Client: The target is carboxymuconolactone decarboxylase: MTLVGGNSRQKGTKKPFRLKEPRLAPLTEAQWSEEQIKLLAPFKDEDGKVLNVIATLARHPKLFEHFMTFALYILQEQTLPARDREILILRIGWLCQAEYEFGQHTLAGKSVGLTDEEILRITKGPDEPGWSAFDAALIRAVDEFYYDAIISDATWKVLSERYNEHQLMDVIFTVGDYNLVSWALNSCGVQLEKGVPGFPEGSKK

The starting nanobody is: QLQLVESGGGLVQAGGSMRLSCAASRNIENLFVGWHRQAPGKQRELVAKIFATFTFSADSVKGRFTISRDNTKNTVYLQMNSLKVEDTAVYYCAAGRFLGEPTYWGQGTQVTVSS

Backbone model:
């Protein structure tokens, strides 16, 4: 007997609208206030450029500062293995149809060991062949948060066989953080930088 | 295109203090910079790292080690207090982008804590 979760669900019956241009454009360096110069200096790359999401969120410096404290915990300190973290982020980005989040985290996911095959498989869901039971449970947890706003007893049991209390809480807050980020990216119309891949070939957008 | 040079290691008695320095060959304001250590026969582990005003440290060193930076000197410091024999290791400076893993590593400096 094979258990099948609620991972085939869809919200609504229509393809969601997505912006093709920024509604809130990323700030250019010429537009930075003195406060923004200080806040954004650490986020410049070697060419002096800042990621579009960072330059967009910095439009609200106080929010940016508080949010980045939490976001850096999730990205750099939290208790989950980096590979597991990126699986969660990629799945919620896919469900929210946040191509910016998915594209940037395709790069991050590869740097921590995810393959192109695994990244495509994330878009297919937890019942796609090729997942270990634990990895399928990670993906299923995201789907349950997205559709039901709660993780089921069955999924919780699988995760808790490996994860301690702090790790279980970090699953919740990683998915929650990137659901929030997906709302911001989609609503502000944040566009991918040149050279960053979008959703993979063979996925549905 | 980034070189990291550690200094300040050596021999110290348990309970003592030591400060490590990591001098970078260029501006490091836009990088996570931190310290990892590797004891004989063990895997390399994160000790502490800093990005802008954000600091992170391993539980085993919290309250004893403090990381700081001086961007005008392109240098990151690790102040190590209340040293224990367990802190004996080669300490490596490492740096990377805030969205990724470290991509630049120093050659390491030996810290030996004697009982």
């Amino acid at each position: 007997m094979t258990l099948v979760g609620g991972n085939s669900r869809q919200k609504g019956t229509k393809k969601p609208f997505r912006l093709k241009e920024p509604r809130l454009a990323p700030l250019t360096e010429a537009q930075w206030s003195e406060e923004q110069i200080k806040l954004l200096a650490p986020f410049k790359d070697e060419d002096g450029k800042v990621l579009n999401v960072i330059a967009t969120l910095a439009r609200h410096p106080k929010l940016f500062e508080h949010f980045m404290t939490f976001a850096l915990y999730i990205l750099q300190e939290q208790t989950l293995p980096a590979r597991d973290r990126e699986i969660l982020i990629l799945r919620i980005g896919w469900l929210c149809q946040a191509e910016y989040e998915f594209g940037q985290h395709t790069l991050a996911g590869k740097s921590v060991g995810l393959t192109d095959e695994e990244i495509l498989r994330i878009t297919k869901g937890p019942d796609e062949p090729g997942w270990s039971a634990f990895d399928a449970a990670l993906i299923r947890a995201v789907d349950e948060f997205y559709y039901d706003a709660i993780i089921s007893d069955a999924t919780w049991k699988v995760l808790s066989e490996r994860y301690n209390e702090h790790q279980l809480m970090d699953v919740i807050f990683t998915v929650g953080d990137y659901n929030l980020v997906s709302w911001a990216l989609n609503s502000c119309g944040v566009q991918l930088e040149k050279g960053v891949p979008g959703f993979p070939e063979g996925s549905k957008k | 295109q980034l070189q990291l040079v550690e200094s300040g290691g050596g021999l110290v008695q348990a309970g003592g203090s030591m400060r490590l320095s990591c001098a970078a060959s260029r501006n490091i304001e836009n990088l996570f910079v931190g310290w990892h250590r590797q004891a004989p026969g063990k895997q390399r582990e994160l000790v502490a790292k800093i990005f802008a005003t954000f600091t992170f440290s391993a539980d085993s060193v919290k309250g004893r080690f403090t990381i700081s930076r001086d961007n005008t000197k392109n240098t990151v410091y690790l102040q190590m207090n209340s040293l224990k024999v367990e802190d004996t290791a080669v300490y490596y400076c490492a740096a990377g982008r805030f969205l990724g893993e470290p991509t630049y590593w120093g050659q390491g400096t030996q810290v030996t804590v004697s009982s």

Consultant: Every structure and outcome here is a computed prediction, not a measurement.

Client: Numbering sequentially along each chain, what does p.Lys49Leu + p.Ala52Ile + p.Leu99Trp do to the nanobody?

Consultant: Its Lys49 hydrogen-bonds to target Gln76, Ala52 touches target Pro42, and Leu99 meets target Leu51 and Leu75. The variant is computed to be unfavorable against the starting baseline. No reliable binding pose emerges; lost hydrogen bonds or added bulk could be responsible.

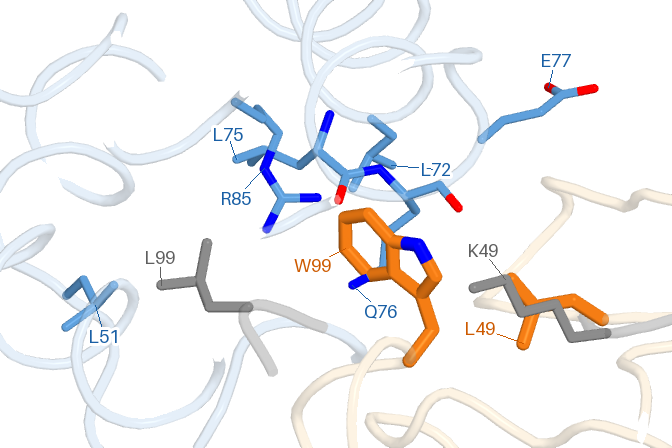
Edits p.Leu99Trp + p.Lys49Leu overlaid on the baseline pose near target Leu75 and Gln76, with old side chains gray, new ones orange and target residues blue. The close-ups each come from a single predicted structure, whose polar contacts are dashed; the discussion ignores those that don't recur across predictions.

Client: What about p.Phe51Trp + p.Phe56Lys + p.Phe98Gln?

Consultant: Together, these rings cover target Pro42, Phe43, Ile54, Leu72 and Glu77. Replacing them is computed to be strongly unfavorable, leaving the pose uncertain. Polar replacements probably suit this largely hydrophobic surface poorly.

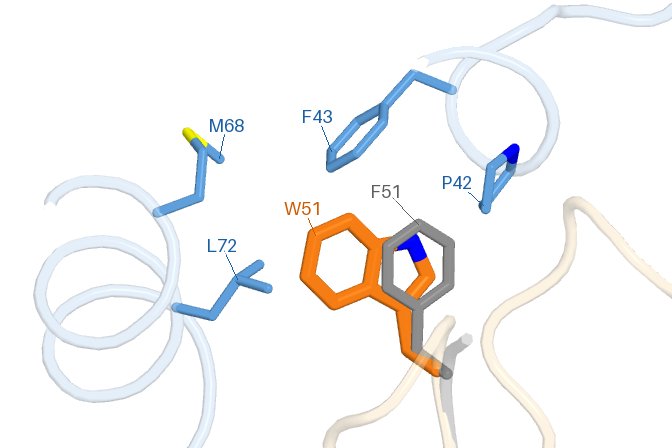
Edit p.Phe51Trp overlaid on the baseline pose near target Pro42, Phe43 and Leu72.

Client: And p.Asn30Val + p.Gly100Glu + p.Glu101Asp?

Consultant: Binder Asn30 touches target Pro42 and hydrogen-bonds to the target's Lys44 backbone; the other two graze target Gln76 and Val112. This is computed to be strongly unfavorable, with no dependable placement. Valine's side chain cannot hydrogen-bond, which may contribute.

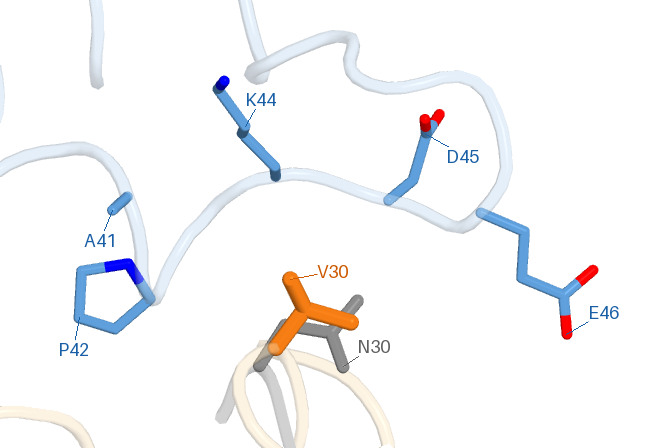
Edit p.Asn30Val near target Pro42 and Lys44.

Client: How does p.Phe51Val + p.Ala52Glu + p.Phe54Thr fare?

Consultant: These CDR2 residues rest against target Pro42, Phe43, Thr69 and Leu72. The combination is computed to be highly unfavorable. Its pose is unresolved, but shrinking two rings plausibly sacrifices hydrophobic packing.

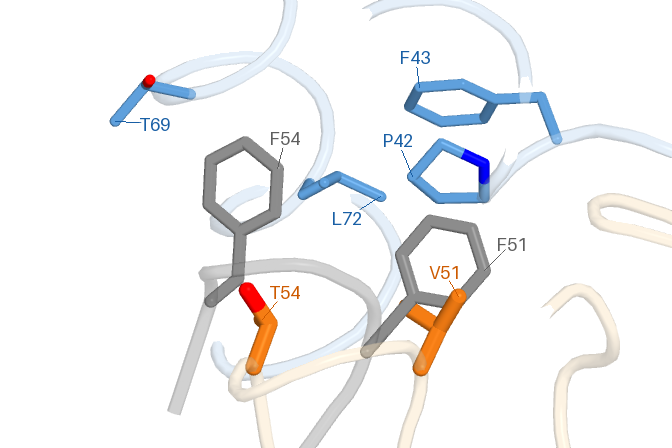
Edits p.Phe51Val + p.Phe54Thr near target Phe43, Thr69 and Leu72.

Client: What of p.Leu99Phe + p.Gly100Asp + p.Glu101Arg?

Consultant: This CDR3 stretch contacts target Leu51 and Leu75 and brushes target Gln76 and Val112. The change is computed to be strongly unfavorable. Without a trustworthy pose, contacts cannot explain why.

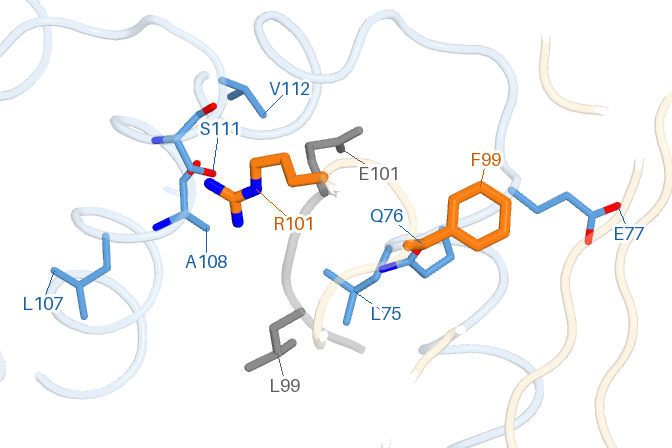
Edits p.Leu99Phe + p.Glu101Arg overlaid on the baseline pose near target Leu75 and Val112.

Client: And p.Lys49Tyr?

Consultant: The lysine hydrogen-bonds to target Gln76, including its backbone. On this baseline, tyrosine is computed to be strongly unfavorable. The pose becomes uncertain, perhaps because nothing here compensates for losing those bonds.

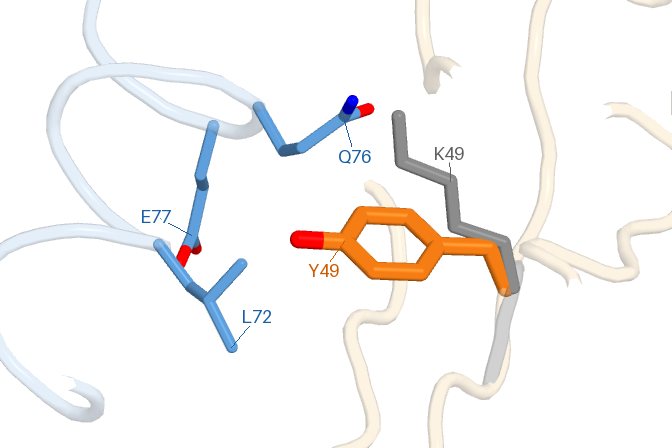
Edit p.Lys49Tyr overlaid on the baseline pose near target Gln76 and Glu77.

Client: What happens with p.Phe32Val + p.Phe56Tyr + p.Leu99Ser?

Consultant: Binder Phe32 meets target Gln76, Phe56 meets target Leu72 and Glu77, and Leu99 meets target Leu51 and Leu75. The variant is computed to be highly unfavorable and lacks a settled pose. The smaller valine and serine may leave gaps.

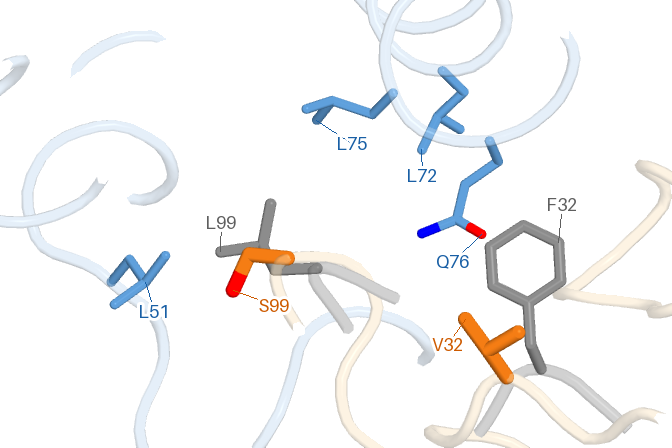
Edits p.Leu99Ser + p.Phe32Val near target Leu51, Leu75 and Gln76.

Client: And p.Ala52Met + p.Arg97Leu + p.Glu101Lys?

Consultant: The alanine sits against target Pro42, while the others scarcely reach target Gln76 and Val112. This set is computed to be strongly unfavorable. No credible pose emerges, and the cause is unclear.

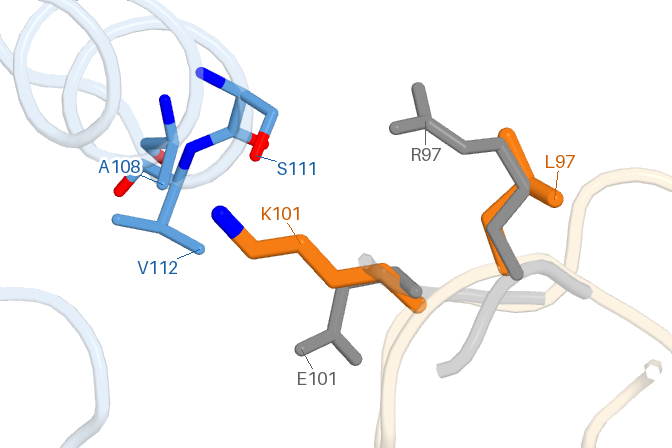
Edits p.Arg97Leu + p.Glu101Lys overlaid on the baseline pose near target Ser111 and Val112.

Client: What does p.Phe54Tyr do?

Consultant: The phenylalanine lies against target Thr69 and Leu72. Tyrosine is computed to be favorable and enters the baseline. It keeps both contacts and adds target Met68, though binder Asn30 loses its packing against target Pro42. The hydroxyl probably extends the side chain's reach while preserving aromatic packing.

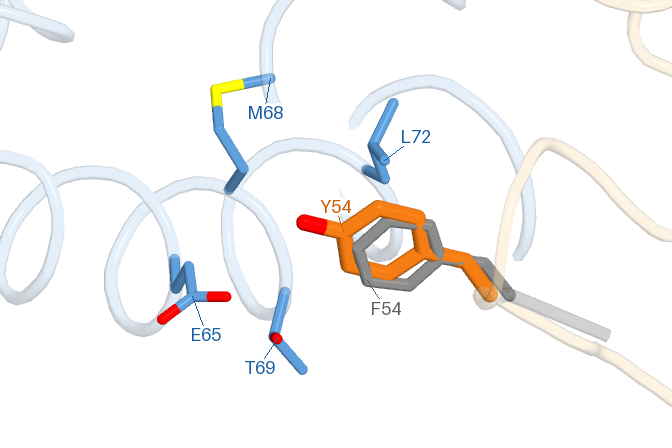
Edit p.Phe54Tyr near target Met68, Thr69 and Leu72.

Client: How about p.Arg26His + p.Asn30Tyr + p.Tyr54Val?

Consultant: Binder Arg26 forms a salt bridge with target Glu46, Asn30 bonds to the target's Lys44 backbone, and Tyr54 covers target Met68, Thr69 and Leu72. The result is computed to be strongly unfavorable, with no reliable pose. Losing any of these interactions could matter.

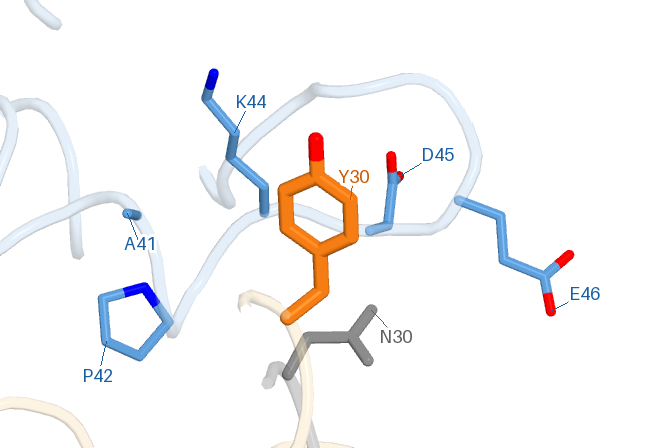
Edit p.Asn30Tyr near target Lys44 and Glu46.

Client: And p.Asn30Asp?

Consultant: The asparagine hydrogen-bonds to the backbone of target Lys44. Aspartate is computed to be highly unfavorable. It only skims target Pro42, Lys44, Asp45 and Glu46, although binder Phe98 gains target Leu51. The likely problem is trading a hydrogen-bond donor for a negative charge beside an acidic loop.

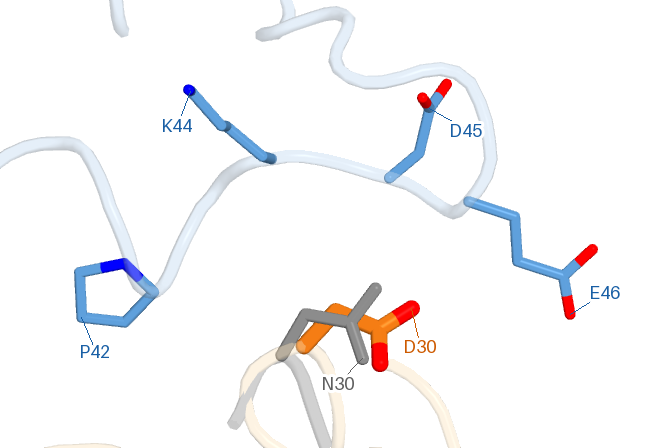
Edit p.Asn30Asp near target Lys44, Asp45 and Glu46.

Client: What about p.Phe56Arg?

Consultant: The ring leans on target Leu72 and Glu77. This edit is computed to be unfavorable. Arginine keeps touching that glutamate and forms a salt bridge with it, but loses the leucine. The charge pair apparently does not repay the loss of the ring.

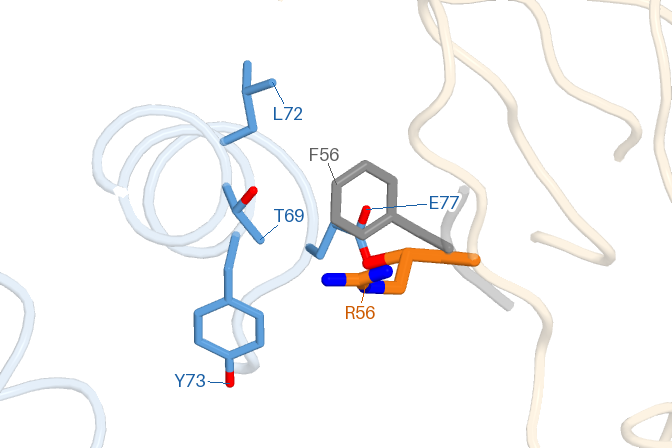
Edit p.Phe56Arg near target Leu72 and Glu77.

Client: And p.Phe56Asp?

Consultant: Starting from the same ring contacts, aspartate is computed to be strongly unfavorable. It also loses target Leu72 and presses a negative charge against target Glu77, so repulsion probably adds to the cost.

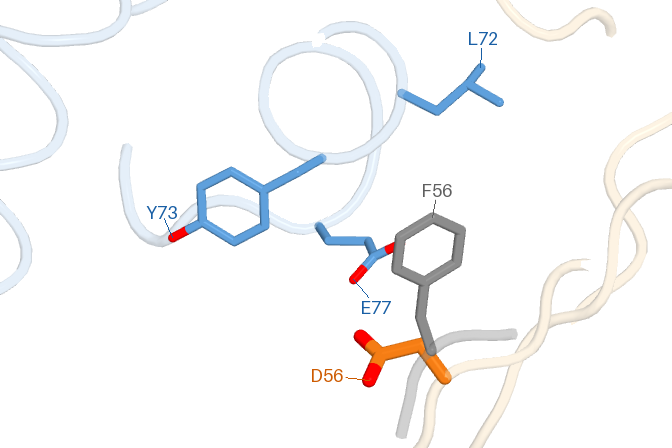
Edit p.Phe56Asp near target Leu72, Tyr73 and Glu77.

Client: What comes of p.Lys49Tyr + p.Gly96Asn + p.Gly100Asn?

Consultant: Binder Lys49 and the Gly100 backbone now both hydrogen-bond to target Gln76; Gly96 has no consistent partner. The trio is computed to be favorable and becomes the baseline. Tyr49 lies against target Gln76 and Glu77, hydrogen-bonding to the latter. Asn100 keeps the backbone bond, and Asn96 grazes target Gln76.

Elsewhere, binder Arg97 gains a salt bridge to target Glu46, Phe98 reaches target Leu51, and Asn30 regains target Pro42. Binder Phe51 and Phe56 lose target Leu72, and Tyr54 loses target Thr69. Since p.Lys49Tyr alone is strongly unfavorable in the starting design, its effect seems to depend on the surrounding residues, and no single edit can be credited.

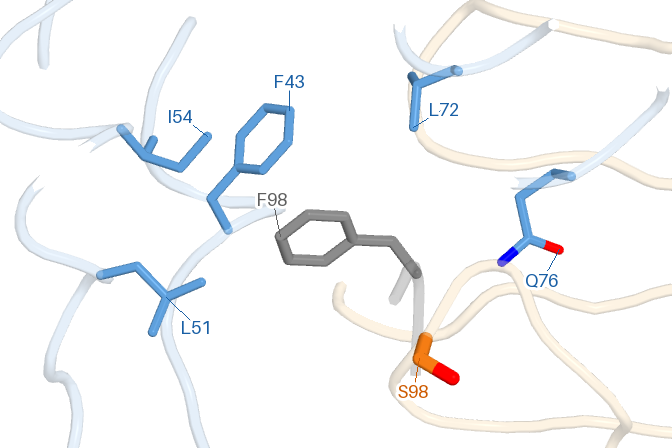
Edit p.Phe98Ser overlaid on the baseline pose near target Phe43, Ile54 and Leu72.

Client: How does p.Phe98Ser fare? That variant precedes the trio, on the baseline carrying only p.Phe54Tyr.

Consultant: There, binder Phe98 nestles against target Phe43, Ile54 and Leu72, and its backbone bonds to target Gln76. Serine is computed to be strongly unfavorable and is not kept. The pose is unresolved, probably because a small polar side chain cannot fill this hydrophobic patch. That leaves the trio to be built with Phe98 intact.

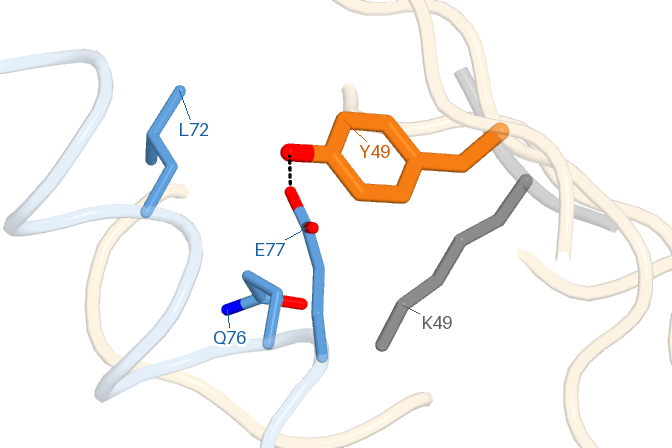
Edit p.Lys49Tyr near target Leu72, Gln76 and Glu77.

Client: With the trio in the baseline, what about p.Ala52Gly + p.Glu101Phe + p.Pro102Asn?

Consultant: Binder Ala52 touches target Pro42, Glu101 meets target Ala82 and Val112 and pairs with target Arg85, and Pro102 has no lasting contact. This variant is computed to be favorable and is carried forward. Phe101 spans target Leu75, Arg85, Ala108 and Val112, and its backbone bonds to target Ser111, which binder Asn102 also touches. Tyr54 gains target Phe43, while Gly52, Asn30 and Arg97 shed some contact. Broader packing plausibly outweighs the lost salt bridge, though the edits act together.

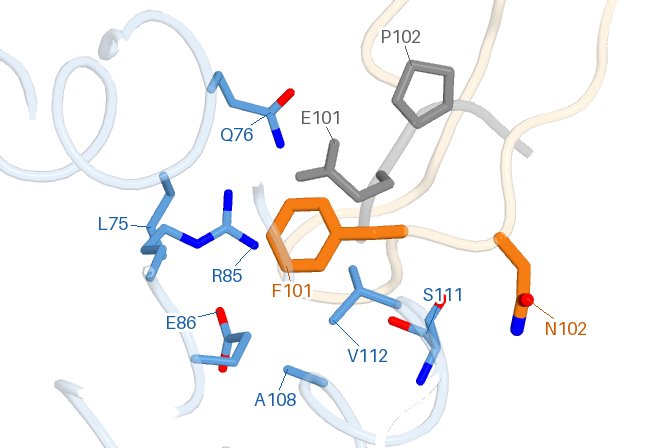
Edits p.Glu101Phe + p.Pro102Asn near target Arg85, Ala108, Ser111 and Val112.

Client: And p.Thr53Ile?

Consultant: The threonine has no regular target partner. Isoleucine is computed to be roughly neutral, so the baseline stands. It touches target Glu65, and binder Arg97 regains a bond to the target's Lys44 backbone, without evident benefit.

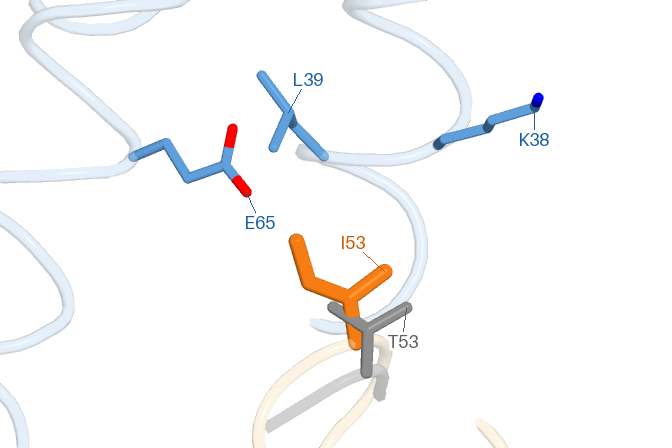
Edit p.Thr53Ile near target Glu65.

Client: What does p.Phe101Leu do?

Consultant: The ring contacts target Leu75, Arg85, Ala108 and Val112. Leucine is computed to be strongly unfavorable. It retains only target Val112 and the backbone bond to target Ser111, although binder Phe98 gains target Met68. Hydrophobicity alone seems insufficient without the ring's breadth.

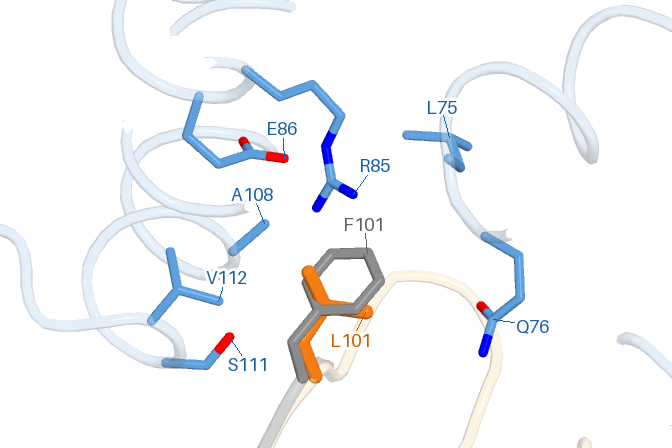
Edit p.Phe101Leu near target Leu75, Arg85, Ala108 and Val112.

Client: Which design is best overall?

Consultant: The one carrying p.Lys49Tyr + p.Ala52Gly + p.Phe54Tyr + p.Gly96Asn + p.Gly100Asn + p.Glu101Phe + p.Pro102Asn. It is computed to be far more favorable than the start, with a confidently predicted interface: QLQLVESGGGLVQAGGSMRLSCAASRNIENLFVGWHRQAPGKQRELVAYIFGTYTFSADSVKGRFTISRDNTKNTVYLQMNSLKVEDTAVYYCAANRFLNFNTYWGQGTQVTVSS

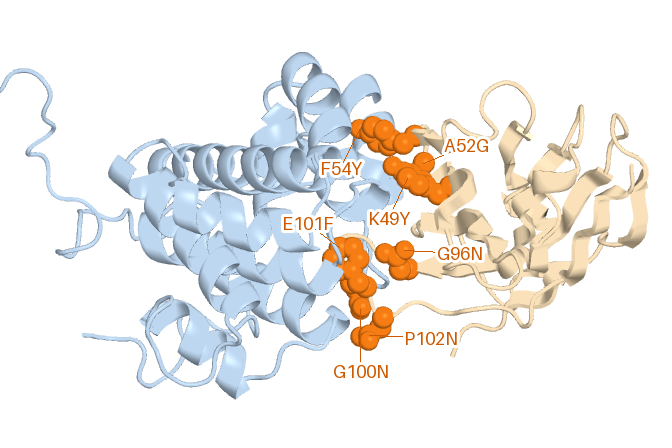
The final complex, with the target pale blue, the binder pale orange and side chains that differ from the start as orange spheres.

Client: So what does this target want from a binder?

Consultant: The predictions favor an aromatic face: binder Phe98 on the hydrophobic patch around target Phe43, Ile54 and Leu72, Phe101 between target Leu75 and Val112, and Tyr54 against target Met68. Binder Phe32, Phe51, Phe56 and Leu99 supply further packing.

They also favor matched polar partners: binder Asn30 bonding to the target's Lys44 backbone, Arg97 pairing with target Glu46, and, alongside its companion edits, Tyr49 bonding to target Glu77. They argue against acidic side chains at binder positions 30 and 56, and against giving up the rings at 56, 98 and 101.